Fitting an antibody Fv to a helical face of a moth pheromone-binding protein

This site on the pheromone-binding protein of Antheraea polyphemus posed a problem of mixed chemistry. Its helices carry acidic, basic and nonpolar side chains close together, so a binder had to cover greasy surface while accommodating the charges beside it. The structures and binding effects described here were all computed, not measured.

Target: SPEIMKNLSNNFGKAMDQCKDELSLPDSVVADLYNFWKDDYVMTDRLAGCAINCLATKLDVVDPDGNLHHGNAKDFAMKHGADETMAQQLVDIIHGCEKSAPPNDDKCMKTIDVAMCFKKEIHKLNWVPNMDLVIGEVLAEV

Starting Fv: VH: QVQLVQSGAEVKKPGASVKVSCKASGYIFTLYIMHWVRQAPGQGLEWMGYINAKTGKTKYNEKFRGKATMTSDTSASTAYMELSSLRSDDTAVYYCARGRFFSKLIGYWGQGTTVTVSS VL: DIVMTQSPSTLSASVGDRVTITCKASQDIDNNLAWYQQKPGKAPKLLISDADDLESGVPSRFSGSGSGTEFTLTISSLQPDDFATYFCQQTFKGPLTFGQGTKLEIK

Computed backbone of the complex, before any changes:
Amino acid sequence: SPEIMKNLSNNFGKAMDQCKDELSLPDSVVADLYNFWKDDYVMTDRLAGCAINCLATKLDVVDPDGNLHHGNAKDFAMKHGADETMAQQLVDIIHGCEKSAPPNDDKCMKTIDVAMCFKKEIHKLNWVPNMDLVIGEVLAEV
Amino acid sequence: QVQLVQSGAEVKKPGASVKVSCKASGYIFTLYIMHWVRQAPGQGLEWMGYINAKTGKTKYNEKFRGKATMTSDTSASTAYMELSSLRSDDTAVYYCARGRFFSKLIGYWGQGTTVTVSS
Amino acid sequence: DIVMTQSPSTLSASVGDRVTITCKASQDIDNNLAWYQQKPGKAPKLLISDADDLESGVPSRFSGSGSGTEFTLTISSLQPDDFATYFCQQTFKGPLTFGQGTKLEIK
Repeated sequence: SPEIMKNLSNNFGKAMDQCKDELSLPDSVVADLYNFWKDDYVMTDRLAGCAINCLATKLDVVDPDGNLHHGNAKDFAMKHGADETMAQQLVDIIHGCEKSAPPNDDKCMKTIDVAMCFKKEIHKLNWVPNMDLVIGEVLAEV
Repeated sequence: QVQLVQSGAEVKKPGASVKVSCKASGYIFTLYIMHWVRQAPGQGLEWMGYINAKTGKTKYNEKFRGKATMTSDTSASTAYMELSSLRSDDTAVYYCARGRFFSKLIGYWGQGTTVTVSS
Repeated sequence: DIVMTQSPSTLSASVGDRVTITCKASQDIDNNLAWYQQKPGKAPKLLISDADDLESGVPSRFSGSGSGTEFTLTISSLQPDDFATYFCQQTFKGPLTFGQGTKLEIK
């Protein structure tokens, strides 16, 4: 569901200010979250991969080696709107992307490969979220 | 580095209006919401509302509905707050403050603009 | 509106003291509570989010605790730089509301 994927994407990004400070990231990396889902977007900035890895770590959805923590990732998805079937599908997609990604000792570049694979699989499911809404969407519900 | 620079102090008579500006730099203006918060002399902080810098949508604390009007100019990376029909109890320091990414938290504050309303 | 009540309103203490400031919410806000520090003539600075998450760059002598309706900010060993006014803020629902403040003064 595009709406569930939007909710997940927004909540995945919530640790970004901490990651910006820790990694000294420019705002252009934050903007990549908005552009990530666009058809013609290709992630080429290594720092974007580093940011995604940092976000995943802050949200406790990866283990110390940077690989997906299946239980925690499933729980994260369900906490933010996915039912159990969808949450399991998301975990399976990411795990498959981890297995198929080219070997790479650079965690940031490995994360880019996994993220781009994940994006492609979400496009196949027609679950691509509309991210034209701005950051204030979280506050609109108050 | 994130910086919010507000317009200078204002002295106004009751019944007048004032428009405070908040110039943002060091970040992409449209990625974050802008809050406005006031602090009357010797008093605590009051949240006035926010503006979504990308869409122009606003949310006001009901106490300030009709008193405050929040706008933004994305080409100038500047947020504005106008106070109308000023009264002496509108005397306060007015802060703009940038929200954190995807959060209700207020992370970065402008230096404040003192508005004094006196006869 | 959720009312945030701080105590004490003023606290006198000496360098090296351990101090505790409390904040009470008029309803359950889970852990949706932030703490700010404000020095005279300056804007507030965020210290703690989500009741106990210390912001980057904030000294480890600051800590927060609590959930539901009762929250505390603790400074374990006061430093000269810590004399300021402290505000809590609920981040649970709009309108966002602050406590009335606690002024921490040098004894």

H: and L: mark the binder's heavy and light chains, and unprefixed residues belong to the target. Numbering is sequential along each chain. The reference means the best design up to that point.

1. The first mutant had phenylalanine in place of H:Asn52, which had touched Val134, and leucine in place of H:Lys104, which had touched Leu139. Modelled with the target, it seemed a far stronger binder than the start and became the reference. The pose shifted, with H:Phe52 against Ile135 and H:Leu104 against Leu139. Nonpolar side chains probably suited this greasy stretch better, though neither replacement was tested alone.

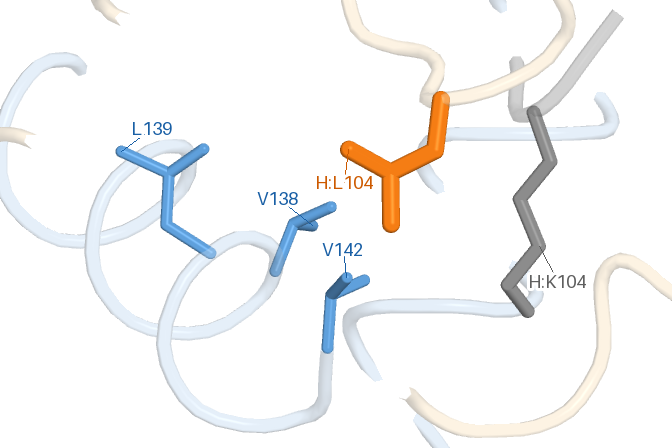
Leucine (orange) in place of H:Lys104 (gray), with the target's Val138, Leu139 and Val142 in blue. In every panel, a dashed line is a polar contact in that particular model; the discussion ignores those that don't recur across predictions.

2. Valine went in place of H:Tyr50, which had rested on Leu139 and hydrogen-bonded to its backbone. The predicted effect on binding was favorable, and valine was kept. It still touched Leu139, while H:Phe52 gained Tyr34 and H:Lys57 gained Gly136. The smaller side chain may have let its neighbours settle closer.

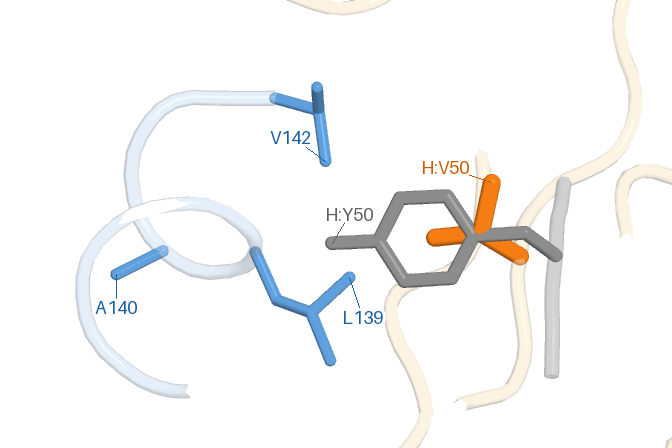
Valine in place of H:Tyr50, with Leu139, Ala140 and Val142.

3. Threonine was tried in place of H:Ser103, a hydrogen-bond partner of Asn10. In the calculations this appeared neutral, so the reference stood. Threonine lay against Asn10 and Gly13 without the hydrogen bond, perhaps an even trade.

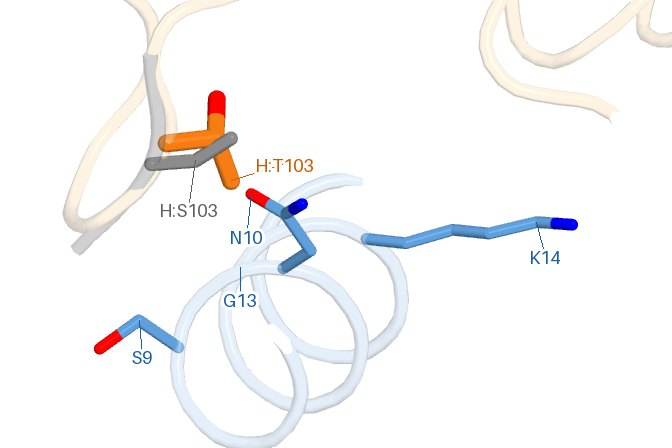
Threonine in place of H:Ser103, with Ser9, Asn10, Gly13 and Lys14.

4. Leucine went in place of H:Phe52, whose ring had spanned Tyr34 and Ile135. The modelled mutant seemed a weaker binder and was dropped. Leucine reached only Ile135, and H:Ile33 lost Leu139. The broader ring probably filled this space better, and new light-chain bonds to Lys14 did not compensate.

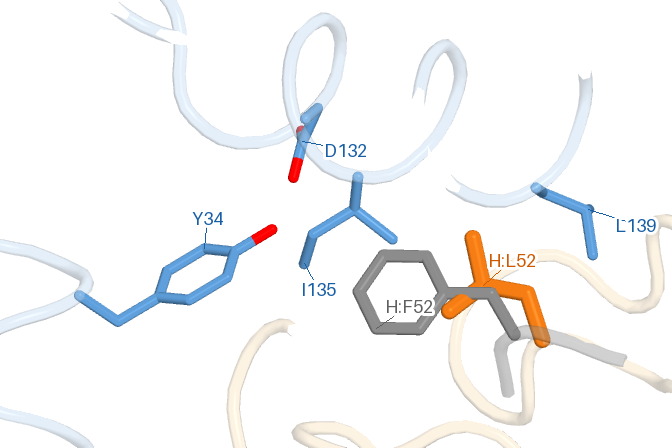
Leucine in place of H:Phe52, with Tyr34, Asp132, Ile135 and Leu139.

5. This mutant had glutamate in place of L:Phe92, whose backbone had hydrogen-bonded to Lys6. The computed effect on binding was essentially null, leaving the reference unchanged. Glutamate kept that bond and added a salt bridge to Lys6, which may only have repaid the cost of stripping water from the charges.

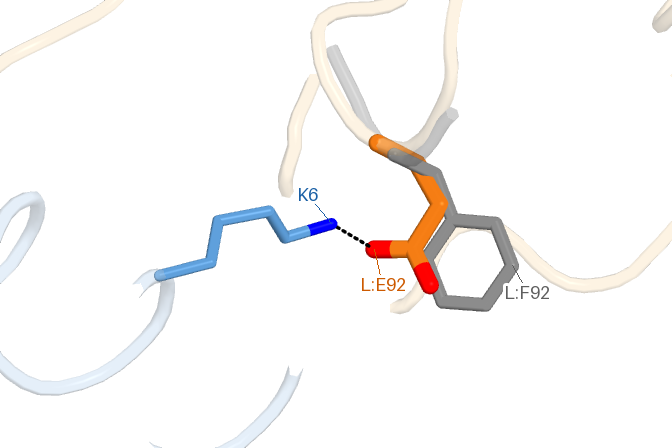
Glutamate in place of L:Phe92, with Lys6.

6. Isoleucine went in place of both H:Phe52 and H:Phe102, with valine in place of L:Gly94. The first ring had touched Tyr34 and Ile135, the second Ser9, Met131, Val134 and Ile135, and the glycine had shared a backbone-to-backbone hydrogen bond with Glu141. The combination appeared to compromise predicted binding and was discarded. In a shifted pose, H:Ile52 met Ile135 and Leu139, H:Ile102 touched only Asn10, and L:Val94 traded the bond for contact with Val142. Leaving the Met131 patch plausibly hurt, but the causes could not be separated.

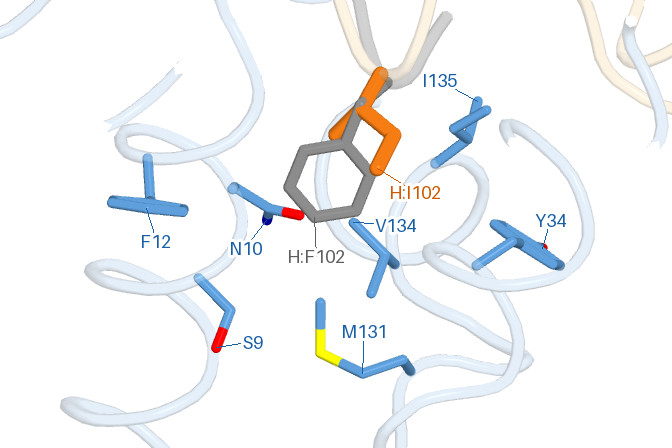
Isoleucine in place of H:Phe102, with target residues including Asn10, Met131, Val134 and Ile135.

7. Next came alanine in place of H:Gly99, threonine in place of H:Ser103 and phenylalanine in place of L:Asn32. The glycine had made no lasting contact, the serine had bonded to Asn10, and the asparagine had grazed Asn10. As modelled, this seemed a stronger binder, and all three were carried forward. L:Phe32 lay against Lys6, H:Thr103 brushed Ser9, Asn10 and Gly13, and H:Ala99 found no consistent partner. Since threonine alone had been neutral, the gain may have involved the new ring or a loop stiffened by alanine.

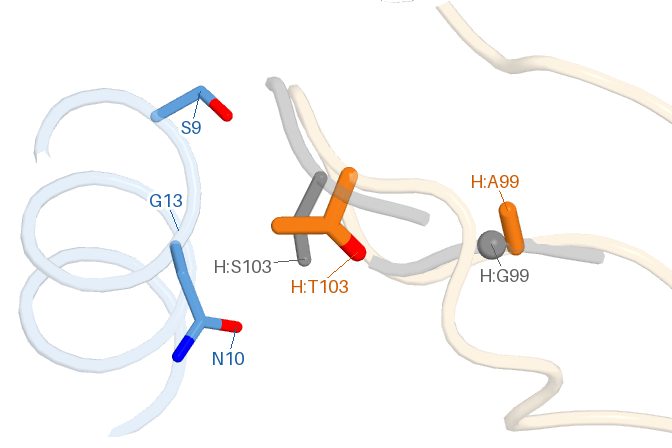
Threonine in place of H:Ser103 and alanine in place of H:Gly99, with Ser9, Asn10 and Gly13.

8. Tryptophan went in place of L:Asp50, which had hydrogen-bonded to Asn10, and methionine in place of L:Gly94, the backbone partner of Glu141. The expected effect on binding was unfavorable, and neither was kept. Tryptophan covered Gly13 and Lys14 and bonded to Asp17, while methionine met Ala140 and Glu141. However, the pose moved, separating H:Tyr32 from Lys20 and H:Trp47 from Val142. The added bulk may have displaced a better fit.

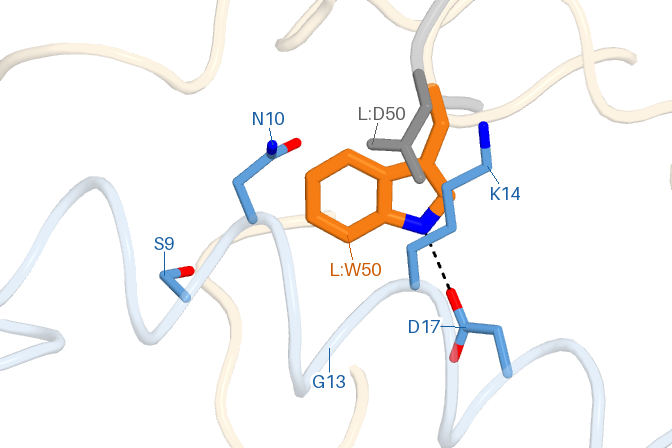
Tryptophan in place of L:Asp50, with the old binder overlaid on the new pose near Asn10, Gly13, Lys14 and Asp17.

9. Leucine was put in place of H:Phe102, which had contacted Ser9, Phe12, Met131, Val134 and Ile135. By prediction it appeared to boost binding, and this mutant became the reference. Leucine kept Phe12, Met131 and Ile135 but gave up the rest, including a backbone hydrogen bond to Ser9. Meanwhile H:Thr103 settled on Asn10 and H:Ile28 on Ala31. Leucine possibly fitted the nonpolar patch with less strain.

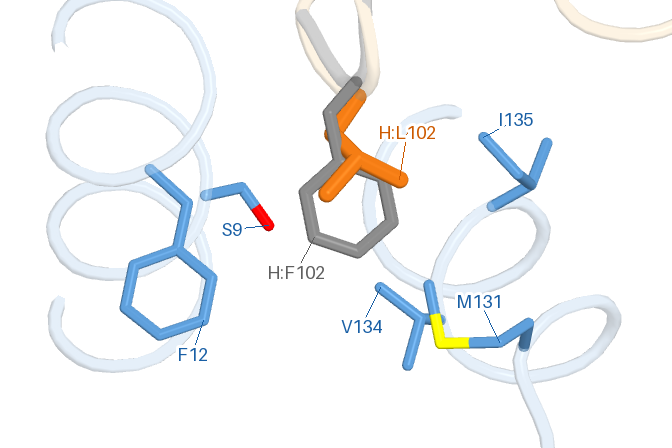
Leucine in place of H:Phe102, with Ser9, Phe12, Met131, Val134 and Ile135.

10. Tyrosine went in place of H:Ile33, which had leaned on Leu139. In the modelled complex it seemed to bind more weakly, so isoleucine stayed. Tyrosine touched Ile135, Val138 and Leu139 and bonded to the Ile135 backbone, but H:Ile28 lost Ala31 and H:Tyr32 lost its bond to Lys20. Accommodating the ring may have disturbed the rest of its loop.

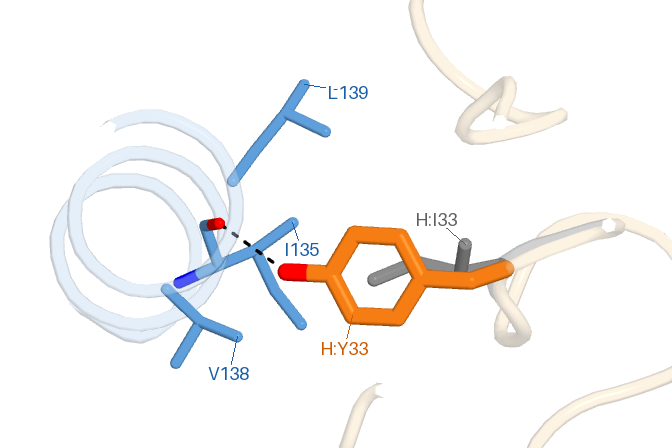
Tyrosine in place of H:Ile33, with Ile135, Val138 and Leu139.

11. This mutant carried valine in place of H:Leu31, which had covered Val30, Ala31 and Tyr34, and aspartate in place of L:Phe32, which had covered Lys6 and Asn7. The computed effect on binding was unfavorable, and the reference held. Valine reached only Tyr34, and aspartate merely skimmed Lys6 and Asn10. Lost packing at either position could have been responsible.

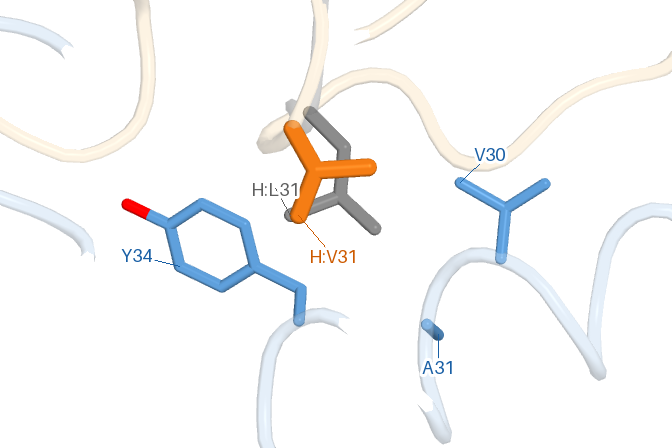
Valine in place of H:Leu31, with Val30, Ala31 and Tyr34.

12. Threonine went in place of H:Phe101, which had sat against Val30 and Tyr34. According to the modelling, this appeared to weaken binding, and it was set aside. Threonine instead touched Gly13 and Met16 and hydrogen-bonded to Asp17 and Lys20. Those polar bonds probably could not repay the loss of aromatic packing.

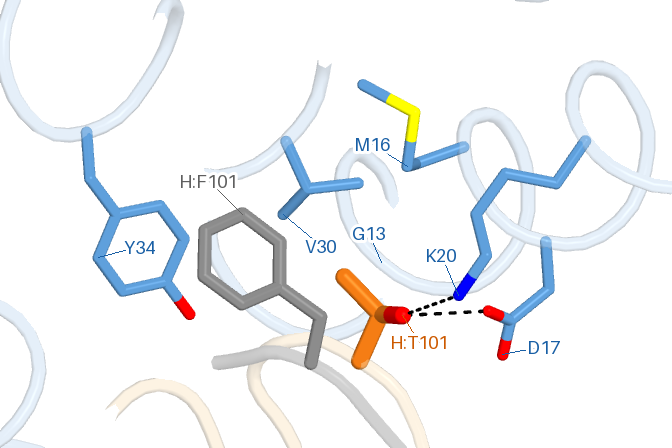
Threonine in place of H:Phe101, with Gly13, Met16, Asp17, Lys20, Val30 and Tyr34.

13. Isoleucine was tried in place of L:Gly94, whose backbone had paired with that of Glu141. The mutant seemed a weaker binder when modelled, so glycine remained. Isoleucine touched Leu139 and Glu141 and still hydrogen-bonded to the latter, but H:Trp47 and H:Lys59 both lost Val142. A side chain here likely disturbed the seating of the target's tail, consistent with the mutants containing valine or methionine.

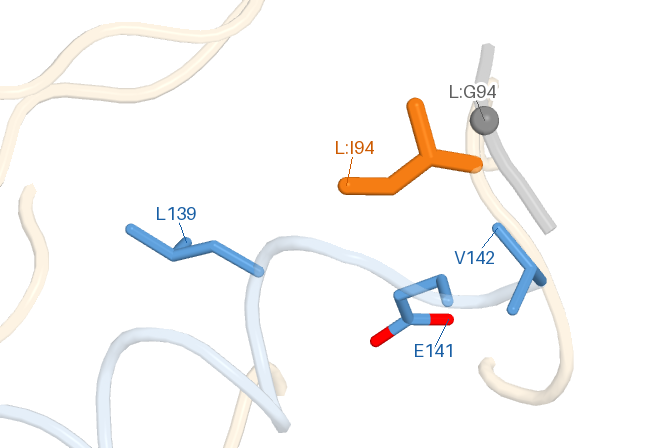
Isoleucine in place of L:Gly94, with Leu139, Glu141 and Val142.

14. Tryptophan went in place of H:Lys59, which had touched Val142. The predicted effect on binding was about nil, and lysine was retained. The ring reached Leu139 as well as Val142, but H:Lys57 lost Leu139, so packing may simply have been redistributed.

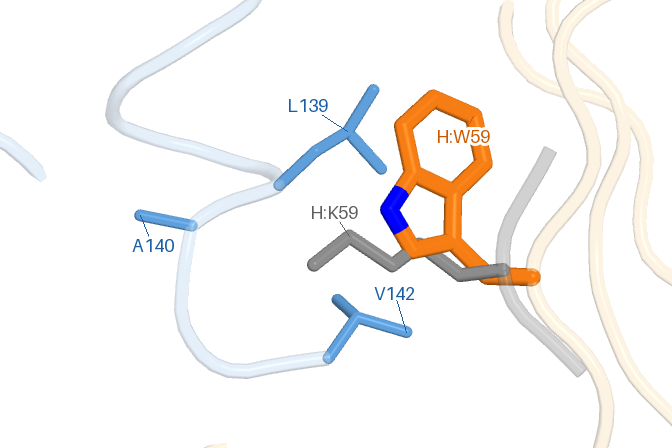
Tryptophan in place of H:Lys59, with Leu139, Ala140 and Val142.

15. Glutamate was put in place of H:Arg100, which had lain along Gly13 and Lys14 and formed a salt bridge with Asp17. In the calculations this appeared to compromise binding, and arginine stayed. Glutamate lost those contacts and brought its negative charge near Asp17, probably turning attraction into repulsion.

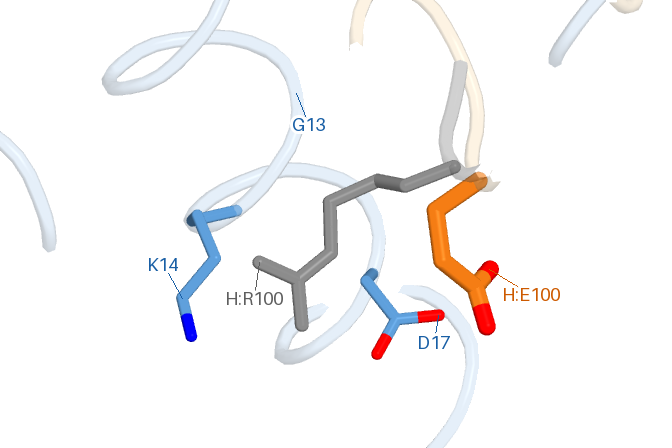
Glutamate in place of H:Arg100, with Gly13, Lys14 and Asp17.

16. Alanine went in place of H:Ile28, which had rested on Asp27 and Ala31, and phenylalanine in place of H:Leu102, which had touched Phe12, Met131 and Ile135. The modelled mutant seemed a weaker binder and was not adopted. Alanine kept only a backbone hydrogen bond to Asp27, while phenylalanine resumed its earlier contacts. The result agreed with mutant 9, though the alanine's own effect remained unknown.

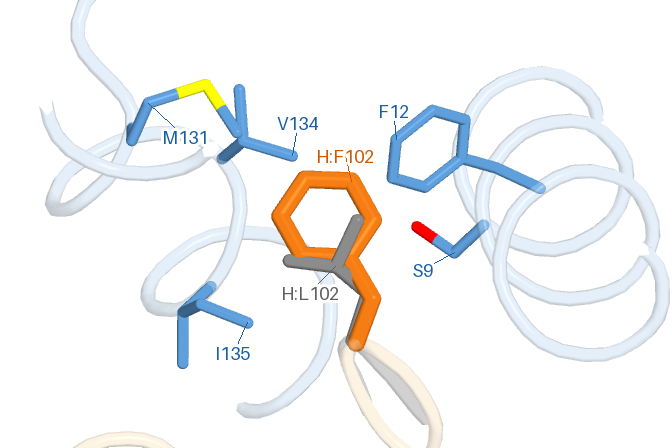
Phenylalanine in place of H:Leu102, with Ser9, Phe12, Met131, Val134 and Ile135.

The best design overall was mutant 9, which had accumulated H:Val50, H:Phe52, H:Ala99, H:Leu102, H:Thr103, H:Leu104 and L:Phe32. It was predicted to bind far better than the start, through a confidently modelled interface.

Final Fv: VH: QVQLVQSGAEVKKPGASVKVSCKASGYIFTLYIMHWVRQAPGQGLEWMGVIFAKTGKTKYNEKFRGKATMTSDTSASTAYMELSSLRSDDTAVYYCARARFLTLLIGYWGQGTTVTVSS VL: DIVMTQSPSTLSASVGDRVTITCKASQDIDNFLAWYQQKPGKAPKLLISDADDLESGVPSRFSGSGSGTEFTLTISSLQPDDFATYFCQQTFKGPLTFGQGTKLEIK

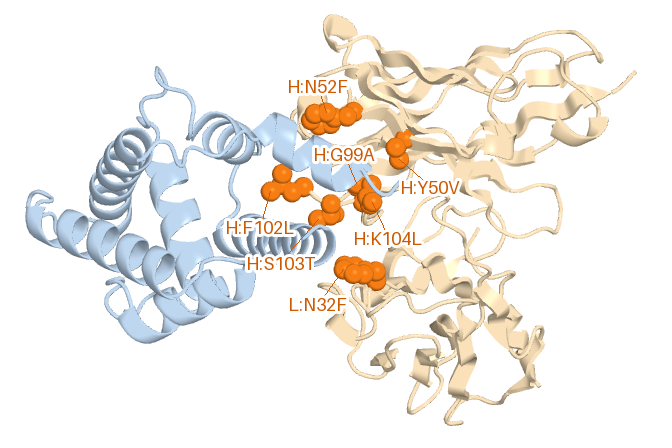
The final complex, with the target pale blue, the binder pale orange and the side chains that differ from the start as orange spheres.

For this target, the predictions favored nonpolar side chains sized to each patch: an aromatic H:Phe52 on Ile135, H:Phe101 on Val30 and Tyr34, H:Leu102 among Phe12, Met131 and Ile135, and the compact H:Ile33 and H:Val50. H:Leu31 on Val30, Ala31 and Tyr34, H:Leu104 on Val138 and Val142, and L:Phe32 on Lys6 and Asn7 fitted that pattern, though they were tested only in combinations. The predictions also favored a positive H:Arg100 facing Asp17, and L:Gly94 against the backbone of Glu141. They argued against an acid at H:100, bulk at L:94, tyrosine at H:33 and giving up the rings at H:52 or H:101. Extra hydrogen bonds or contacts tended to bring no predicted gain when they unsettled the packing already in place.